# Designing an antibody Fv against a Bacteroidota stress-response A/B barrel protein

A glutamate on one of the target's helices is the most distinctive residue of this site, an acidic side chain near a proline-rich loop and a patch of leucines. The target is a stress-response A/B barrel domain-containing protein from Bacteroidota, possibly just one domain of it. All structures and effects here come from computation, with nothing measured in a lab.

Target sequence: MKEEPVRHIVVLKFKDGASKEKVQQITDAFASLERKIPGITSFEHGVNNSQENLNKGFTHVFMVTFENIKARDAYLPHPEHQKFVELLTGSGILEDLFVVDFSLKLKK

Starting Fv: VH: EVQLVESGGVLVKPGGSLKLSCAASGFKLRFFAMSWVRQTPEKRLEWVATIRPLGDITYYTDDVKGRFTVSRDNARNNLFLQMSHLRSEDTGIYYCSRSRFGIGFDFWGRGTTLTVSS VL: DIQMTQSPTSLSVSVGETVTITCRISENIDGYLAWYQQKEGKSPQLLVYAANYLADGVPSRFSGSGSGTQYSLKINSLQSEDFGNYYCQHYYNYPLTFGGGTKVEIK

Computed backbone of the complex, before any changes:
């Protein structure tokens, strides 16, 4: 009956020598979307600390949880999200990213 | 500054082939879906093709399927449209455009003109 | 394919007038609609996306509205630089389709 939450995982790879200040600016801007865009139920992020060396140069992980698919779909065109995308992709410090979205399968 | 510059449009006889190019600058192509849109002599806009950021998924309008192939070279920031079996109704100005999910086409190139005439 | 019917096909208006262009759509597109402006001899430019958000740099005299199967573009107090062609476009599903265009010209 109720729609399943959606997890939106964004993983960033920054260029060698990327400014720590710019990386922090991006992190803060991304985090701020939770208070600016409706339908986000949690925002979590961190820096890779795996010792297996299988991260392929990706270091920063962000997980946005939406209340449902409709909330995720509304987030993508939202003007605040678009401002963040321009900041991120125009920063000059982003080498690569990948994104995975999935609906949370809840066990009862 | 974001720029998209198309090239390769010429006069071609029906049945001919042609490859259009689009050079992107001011952004990394690999982060965006890219599209070709054409404008007919009657000024109608027609979506032609879209290719996703990784190049693994392409979409085409029905009347170009099997004749046109969209491709991208992310390392060189170039988008291409390979066209074959050209028809007079393919005549128009061809634009490359950038898109993001939920936005439509947020930047358009300058256009390159294809004329298919005997 | 989703059909898009744009009206009027042309308008003859004076500077300072308010213009409304309507896009009627054959099925619900859930607000996935854009408006483009094309000035004579230029490429199209995005004005409005997601039915009612203005693209960066677009003057506030432009506004988009609507939902479901009917959408409108409004130009308040039209300026001389606003003459040209206007197109609606859906991006709800493939194929993507455009309206037939509206020519806005000086009276």

HC and LC denote the binder's heavy and light chains, each numbered sequentially. That glutamate is target Glu86, initially salt-bridged to HC Arg98 and Arg100. Each variant is built on, and compared with, the working design, meaning the best so far.

## HC Phe32→Thr / LC Asp30→Pro / LC Tyr32→Lys

HC Phe32, in CDR-H1, packs against target Thr89. In CDR-L1, LC Asp30 has no steady contact and LC Tyr32 grazes target Asp73. The variant is predicted to impair binding and has no reliable pose. Threonine may be too small to cover Thr89, though proline could also distort CDR-L1. The starting Fv remains the working design.

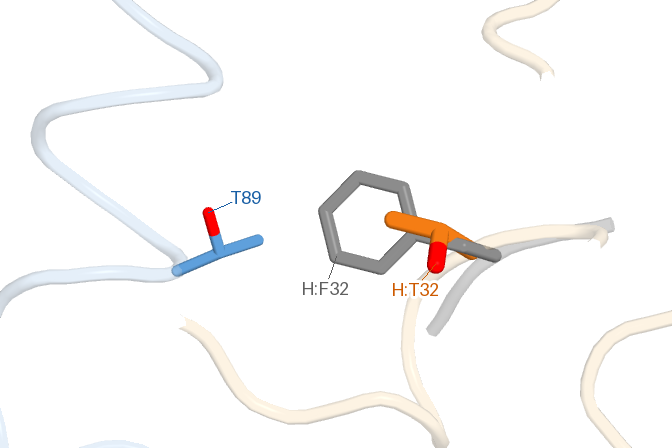
HC Phe32→Thr beside target Thr89, with the old side chain gray, the new one orange and target residues blue. Each close-up shows one of several predicted models, with close polar atoms joined by dashes; the text counts only contacts that most of the models share.

## HC Arg98→Pro / HC Arg100→Leu / LC Tyr32→Asn

Both CDR-H3 arginines pair with target Glu86, and HC Arg100 also hydrogen-bonds to target Gln82 and lies against Val85. LC Tyr32 skims target Asp73. The calculation disfavors this combination and cannot place it confidently. Stripping Glu86 of its positive partners is a plausible cause.

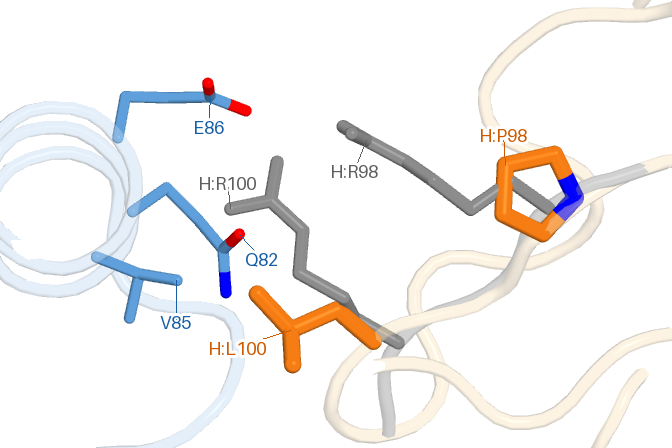
HC Arg100→Leu / Arg98→Pro, overlaid on the earlier pose, with target Gln82, Val85 and Glu86.

## HC Thr58→Val / HC Ile103→Val / LC Tyr32→Arg

HC Thr58, in CDR-H2, makes no steady contact. HC Ile103, in CDR-H3, rests on target Pro77 and Gln82, and LC Tyr32 brushes target Asp73. The result is a predicted gain and becomes the working design.

HC Val58 stays clear of the target, HC Val103 keeps only the Gln82 packing, and LC Arg32 still just grazes Asp73. A positive charge near that aspartate may help, but the contacts do not explain the gain.

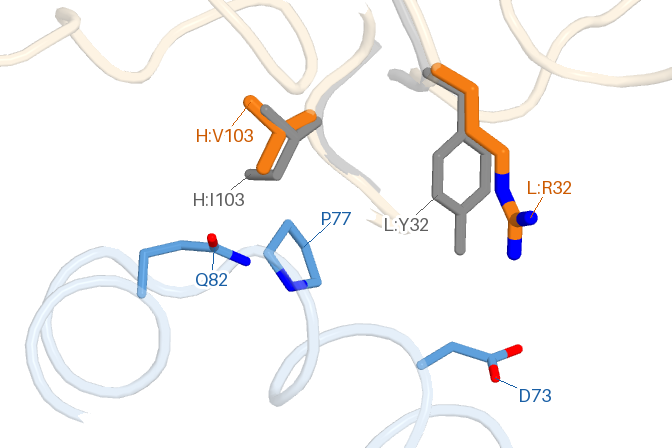
HC Ile103→Val / LC Tyr32→Arg with target Asp73, Pro77 and Gln82.

## HC Phe31→Arg / HC Phe101→Met

HC Phe31, in CDR-H1, sits on target Thr89, Leu94 and Leu97, while HC Phe101, in CDR-H3, lies on target Leu76. This variant is expected to be a much weaker binder, with no dependable pose. A charged arginine probably suits the leucine patch poorly, although the methionine may contribute.

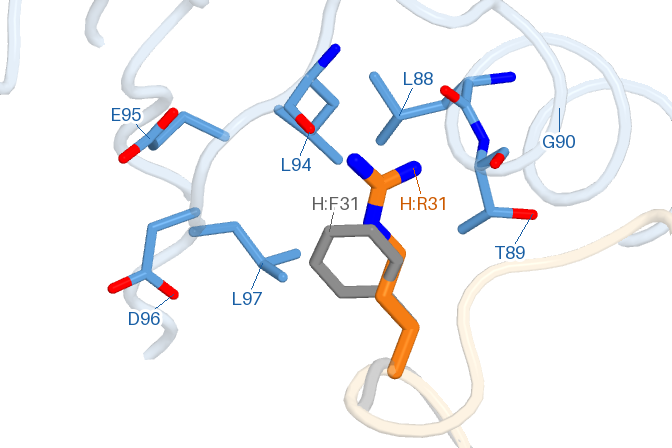
HC Phe31→Arg, overlaid on the earlier pose, near target Thr89, Leu94 and Leu97.

## HC Phe101→Val / LC Asp56→Thr

HC Phe101 packs against target Leu76, and LC Asp56, in CDR-L2, puts a negative charge near target Glu86. Predicted binding is essentially unchanged, so the working design stays.

HC Val101 only skims target Leu76 and Gln82, and LC Thr56 has no steady contact. Either the ring contributes little, or relief of the charge repulsion offsets its loss.

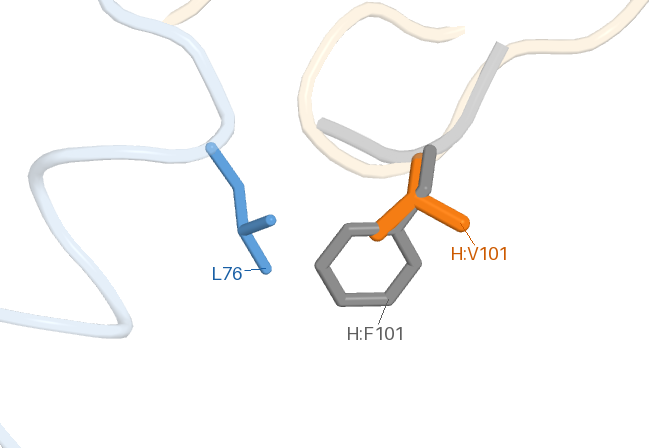
HC Phe101→Val beside target Leu76.

## HC Phe101→Thr / HC Gly102→Asn / LC Tyr53→Phe

HC Phe101 contacts target Leu76, and HC Gly102 lightly touches target Pro77. LC Tyr53, in CDR-L2, lies against target His78 and Pro79. The calculation strongly disfavors the variant and leaves its placement uncertain. Since valine is tolerated at HC 101, suspicion falls more on crowding at the glycine or on the lost tyrosine hydroxyl.

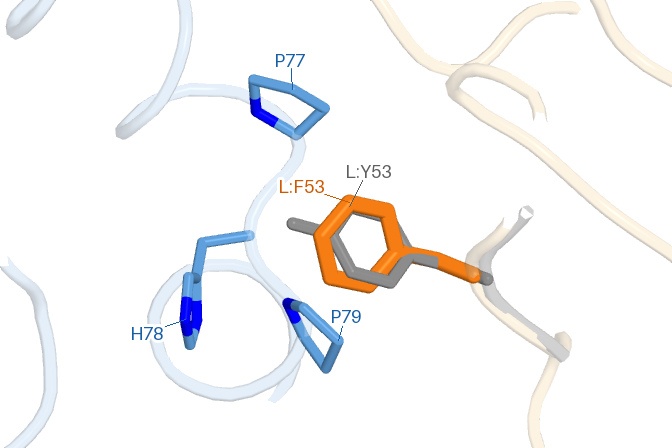
LC Tyr53→Phe with target Pro77, His78 and Pro79.

## HC Lys28→Arg / HC Phe31→Leu / LC Tyr49→Phe

HC Lys28, in CDR-H1, is near the like-charged target Lys15. HC Phe31 covers target Thr89, Leu94 and Leu97, and framework residue LC Tyr49 packs against target Gln82. A large predicted loss follows, without a trustworthy pose. Arginine keeps the charge repulsion, while leucine may cover the patch less fully than a flat ring does.

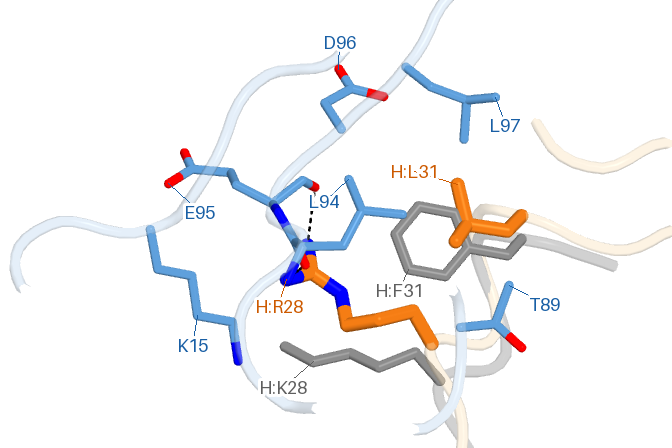
HC Phe31→Leu / Lys28→Arg with target Lys15, Thr89, Leu94 and Leu97.

## HC Arg100→Phe / HC Phe101→Glu / LC Arg32→Ala

HC Arg100 hydrogen-bonds to the side chain and backbone of target Gln82 and pairs with Glu86. HC Phe101 rests on target Leu76, and LC Arg32 grazes target Asp73. This is a far poorer predicted binder, and no convincing pose emerges. Removing positive charges while adding a negative one probably suits this acidic surface badly, but no replacement can be singled out.

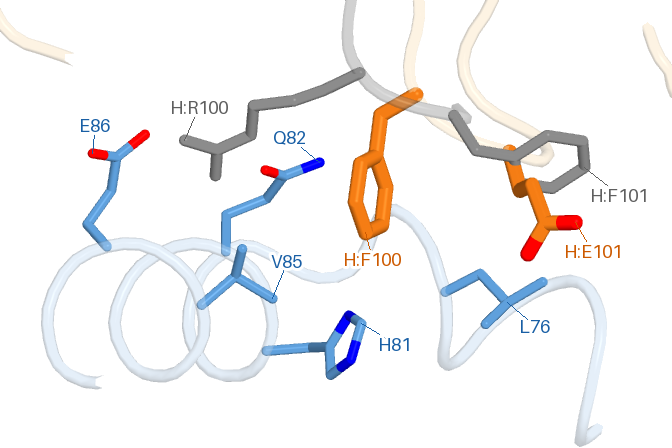
HC Arg100→Phe / Phe101→Glu with target Leu76, Gln82, Val85 and Glu86.

## HC Arg30→Pro / HC Phe32→Met / HC Phe101→Arg

HC Arg30, in CDR-H1, hydrogen-bonds to the backbone of target Glu95 and forms a salt bridge with Asp96. HC Phe32 lies on target Thr89, and HC Phe101 on target Leu76. Together the replacements are predicted to impair binding severely, and the pose is unresolved. Proline cannot donate a hydrogen bond or pair with an acid, so CDR-H1 may lose its hold on the target strand.

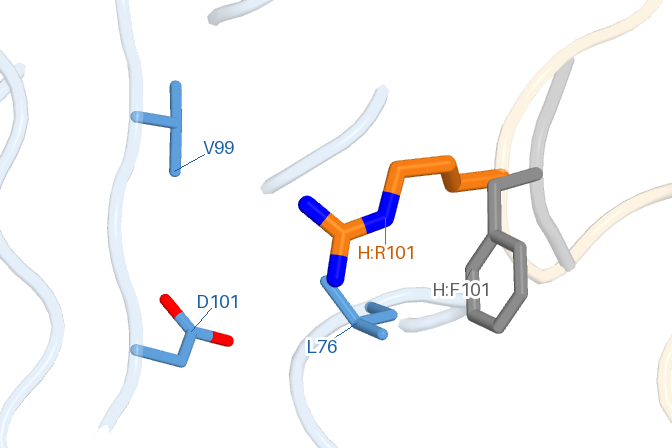
HC Phe101→Arg with target Leu76, Val99 and Asp101.

## HC Phe32→Ser / HC Arg100→Gln / HC Val103→Asn

HC Phe32 covers target Thr89, HC Arg100 engages target Gln82 and Glu86, and HC Val103 leans on Gln82. The variant is expected to be a weaker binder and cannot be positioned reliably. Glutamine can hydrogen-bond but cannot form the salt bridge, and the other replacements give up nonpolar surface. Any of these could matter.

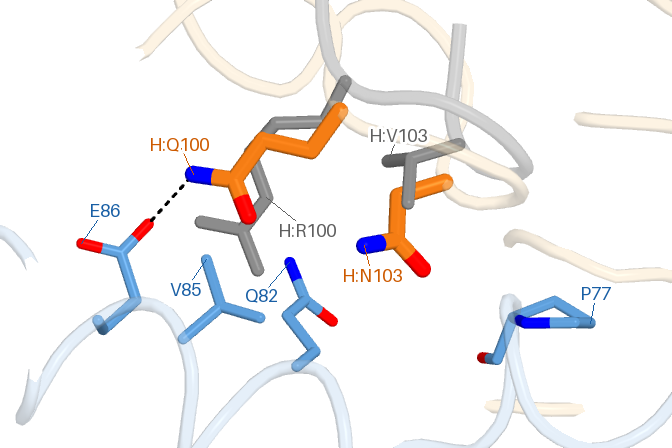
HC Arg100→Gln / Val103→Asn with target Pro77, Gln82, Val85 and Glu86.

## HC Val103→Arg / HC Phe105→Leu

HC Val103 packs against target Gln82, while HC Phe105, also in CDR-H3, has no steady target contact. The pair is strongly disfavored by the calculation, with no dependable pose. Arginine may be too long for the space beside Gln82, or the phenylalanine may support the loop from within.

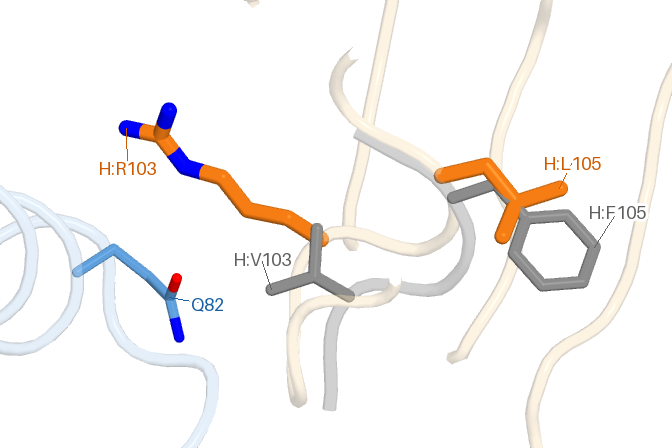
HC Val103→Arg / Phe105→Leu near target Gln82.

## HC Phe31→Leu / LC Tyr49→Phe / LC Tyr53→Asn

HC Phe31 occupies the patch around target Leu94. LC Tyr49 meets target Gln82, and LC Tyr53 meets target His78 and Pro79. The outcome is a large predicted loss with uncertain placement. The first two replacements recur from an earlier loss, again together, so their effects cannot be separated. Asparagine probably sacrifices packing on the target loop as well.

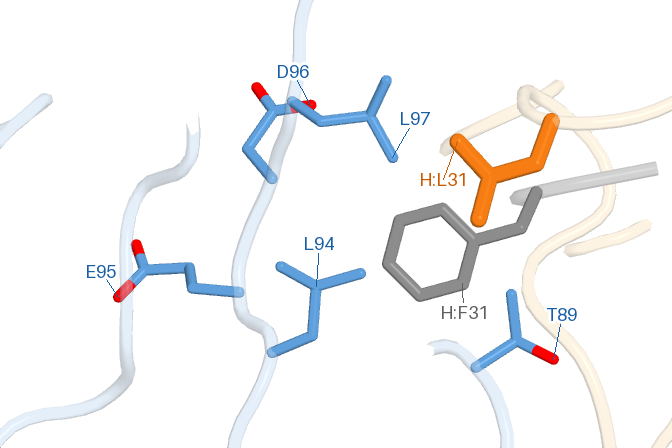
HC Phe31→Leu near target Thr89, Leu94 and Leu97.

## HC Gly102→Arg / LC Arg32→Tyr / LC Tyr53→Asn

HC Gly102 brushes target Pro77, LC Arg32 brushes target Asp73, and LC Tyr53 rests on target His78 and Pro79. This variant is expected to be a much weaker binder, and its pose is unreliable. LC 32 simply returns to its starting residue, so bulk at the glycine or loss of the LC 53 ring seems the likelier cause.

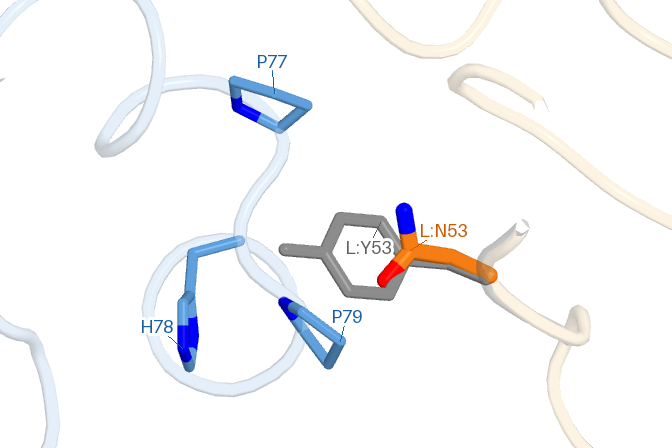
LC Tyr53→Asn, overlaid on the earlier pose, with target Pro77, His78 and Pro79.

## HC Arg52→Leu / HC Arg100→Thr / HC Val103→Ile

HC Arg52, in CDR-H2, has no steady contact. HC Arg100 bonds to target Gln82 and Glu86, and HC Val103 packs on Gln82. The combination is a poorer predicted binder.

HC Leu52 makes no steady contact either, and HC Ile103 keeps the packing. HC Thr100, however, only grazes Gln82, with the hydrogen bonds and salt bridge gone. That points to position 100 as the likely cause.

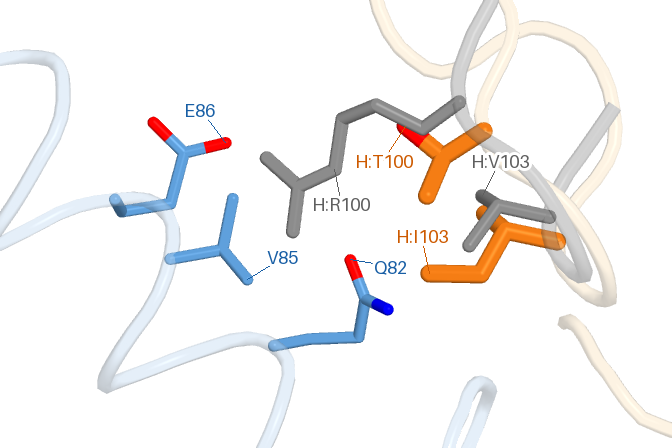
HC Arg100→Thr / Val103→Ile with target Gln82, Val85 and Glu86.

## HC Arg30→Lys / HC Phe31→Tyr / HC Arg98→Gln

HC Arg30 engages target Glu95 and Asp96, HC Phe31 covers the leucine patch, and HC Arg98 only lightly touches target Glu86 in this working design. The changes are predicted to impair binding greatly, leaving no credible pose. Tyrosine may push a hydroxyl into nonpolar surroundings, or lysine may not reproduce arginine's hydrogen bonding.

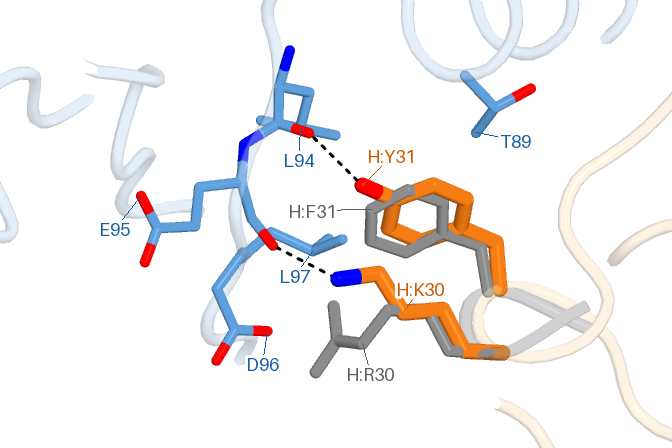
HC Phe31→Tyr / Arg30→Lys with target Thr89 and Leu94 through Leu97.

## HC Arg100→Lys / HC Phe101→Glu

HC Arg100 hydrogen-bonds to target Gln82 and pairs with Glu86, while HC Phe101 lies on target Leu76. The calculation favors this variant, which becomes the working design.

HC Lys100 retains the salt bridge and the bond to the Gln82 side chain. HC Glu101 gives up Leu76, and its backbone now hydrogen-bonds to Gln82, perhaps because the loop settles differently. The same glutamate appears in a large predicted loss alongside HC Phe100 and LC Ala32, which suggests that keeping the positive charges matters more than keeping the ring at 101.

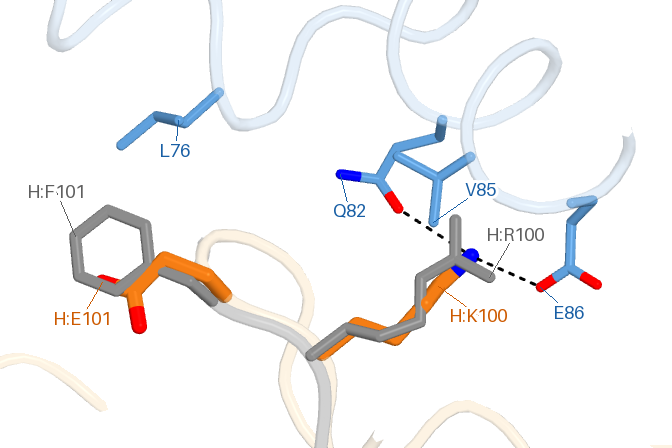
HC Arg100→Lys / Phe101→Glu with target Leu76, Gln82, Val85 and Glu86.

## HC Gly102→Tyr / HC Val103→Arg / LC Tyr53→Ile

HC Gly102 skims target Pro77, and HC Val103 leans on target Gln82. LC Tyr53 now spans target Pro77, His78 and Pro79. A large predicted loss results, with the placement in doubt. Bulky residues may crowd CDR-H3, and isoleucine lacks a flat face to lay against the prolines.

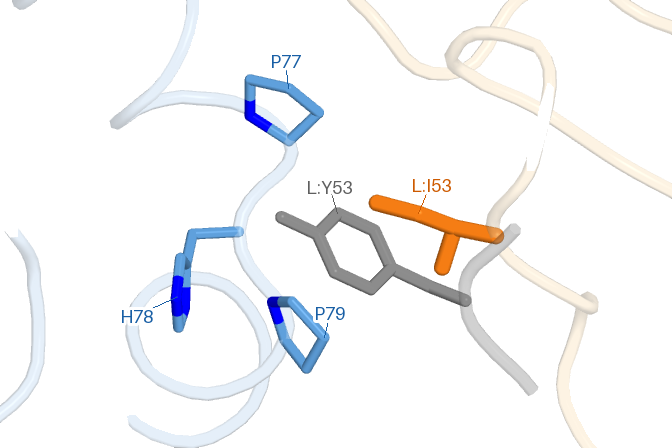
LC Tyr53→Ile with target Pro77, His78 and Pro79.

## HC Gly55→Gln / LC Asp30→Asn / LC Asn52→Thr

HC Gly55 in CDR-H2, LC Asp30 in CDR-L1 and LC Asn52 in CDR-L2 all lack steady target contacts. The variant is predicted to improve binding greatly and becomes the working design.

LC Asn30 hydrogen-bonds to target Asp73, while HC Gln55 and LC Thr52 still make no steady contact. Elsewhere, LC Arg32 gains a hydrogen bond to the Asp73 backbone, HC Leu54 packs against target Leu97, and HC Lys28 is no longer close to target Lys15. Swapping an acid for an amide plausibly lets CDR-L1 approach Asp73, though the other replacements may share the credit.

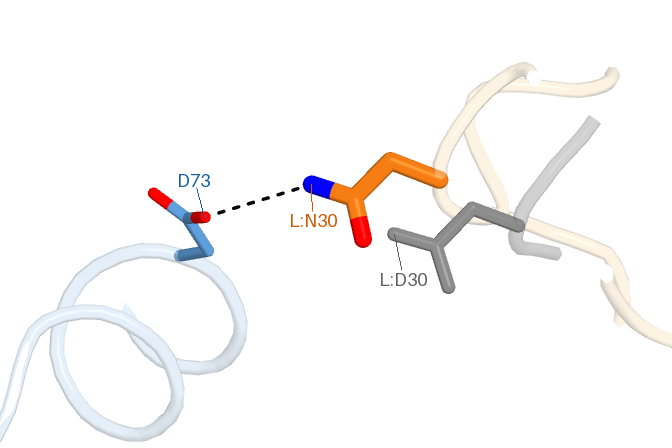
LC Asp30→Asn beside target Asp73.

## The resulting design

The best design carries HC Gly55→Gln / Thr58→Val / Arg100→Lys / Phe101→Glu / Ile103→Val and LC Asp30→Asn / Tyr32→Arg / Asn52→Thr. It is a far better predicted binder than the starting Fv, with a confidently modelled interface.

Final Fv: VH: EVQLVESGGVLVKPGGSLKLSCAASGFKLRFFAMSWVRQTPEKRLEWVATIRPLQDIVYYTDDVKGRFTVSRDNARNNLFLQMSHLRSEDTGIYYCSRSKEGVGFDFWGRGTTLTVSS VL: DIQMTQSPTSLSVSVGETVTITCRISENINGRLAWYQQKEGKSPQLLVYAATYLADGVPSRFSGSGSGTQYSLKINSLQSEDFGNYYCQHYYNYPLTFGGGTKVEIK

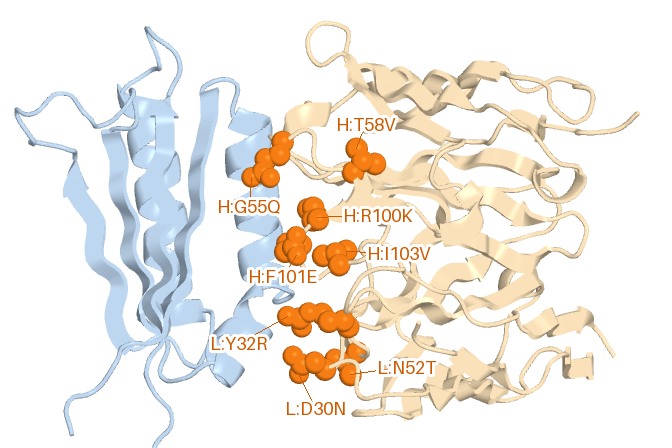
The whole final complex, with the target pale blue, the binder pale orange and side chains that differ from the start as orange spheres.

## What this target wants from a binder

The predictions favor a long, positive side chain at HC 100, lysine or arginine, to reach target Gln82 and Glu86. HC Arg98 also pairs with Glu86. Near target Asp73, they favor a neutral hydrogen-bonding residue at LC 30 together with arginine at LC 32.

They also favor keeping the main aromatic contacts: HC Phe31 on target Thr89, Leu94 and Leu97, HC Phe32 on Thr89, and LC Tyr53 along target Pro77 to Pro79. HC Arg30 holds the target's Glu95 backbone, and HC Leu54 adds nonpolar cover on Leu97. In CDR-H3, HC 101 can do without its ring, while glycine at 102 and a compact nonpolar residue at 103 are preferred.

Because replacements come in groups, the warnings are inferences. The calculations argue against an uncharged HC 100, any substitute tried for HC Phe31 or LC Tyr53, added bulk at HC 102, arginine at HC 103, and an acid at LC 30 facing the target's aspartate.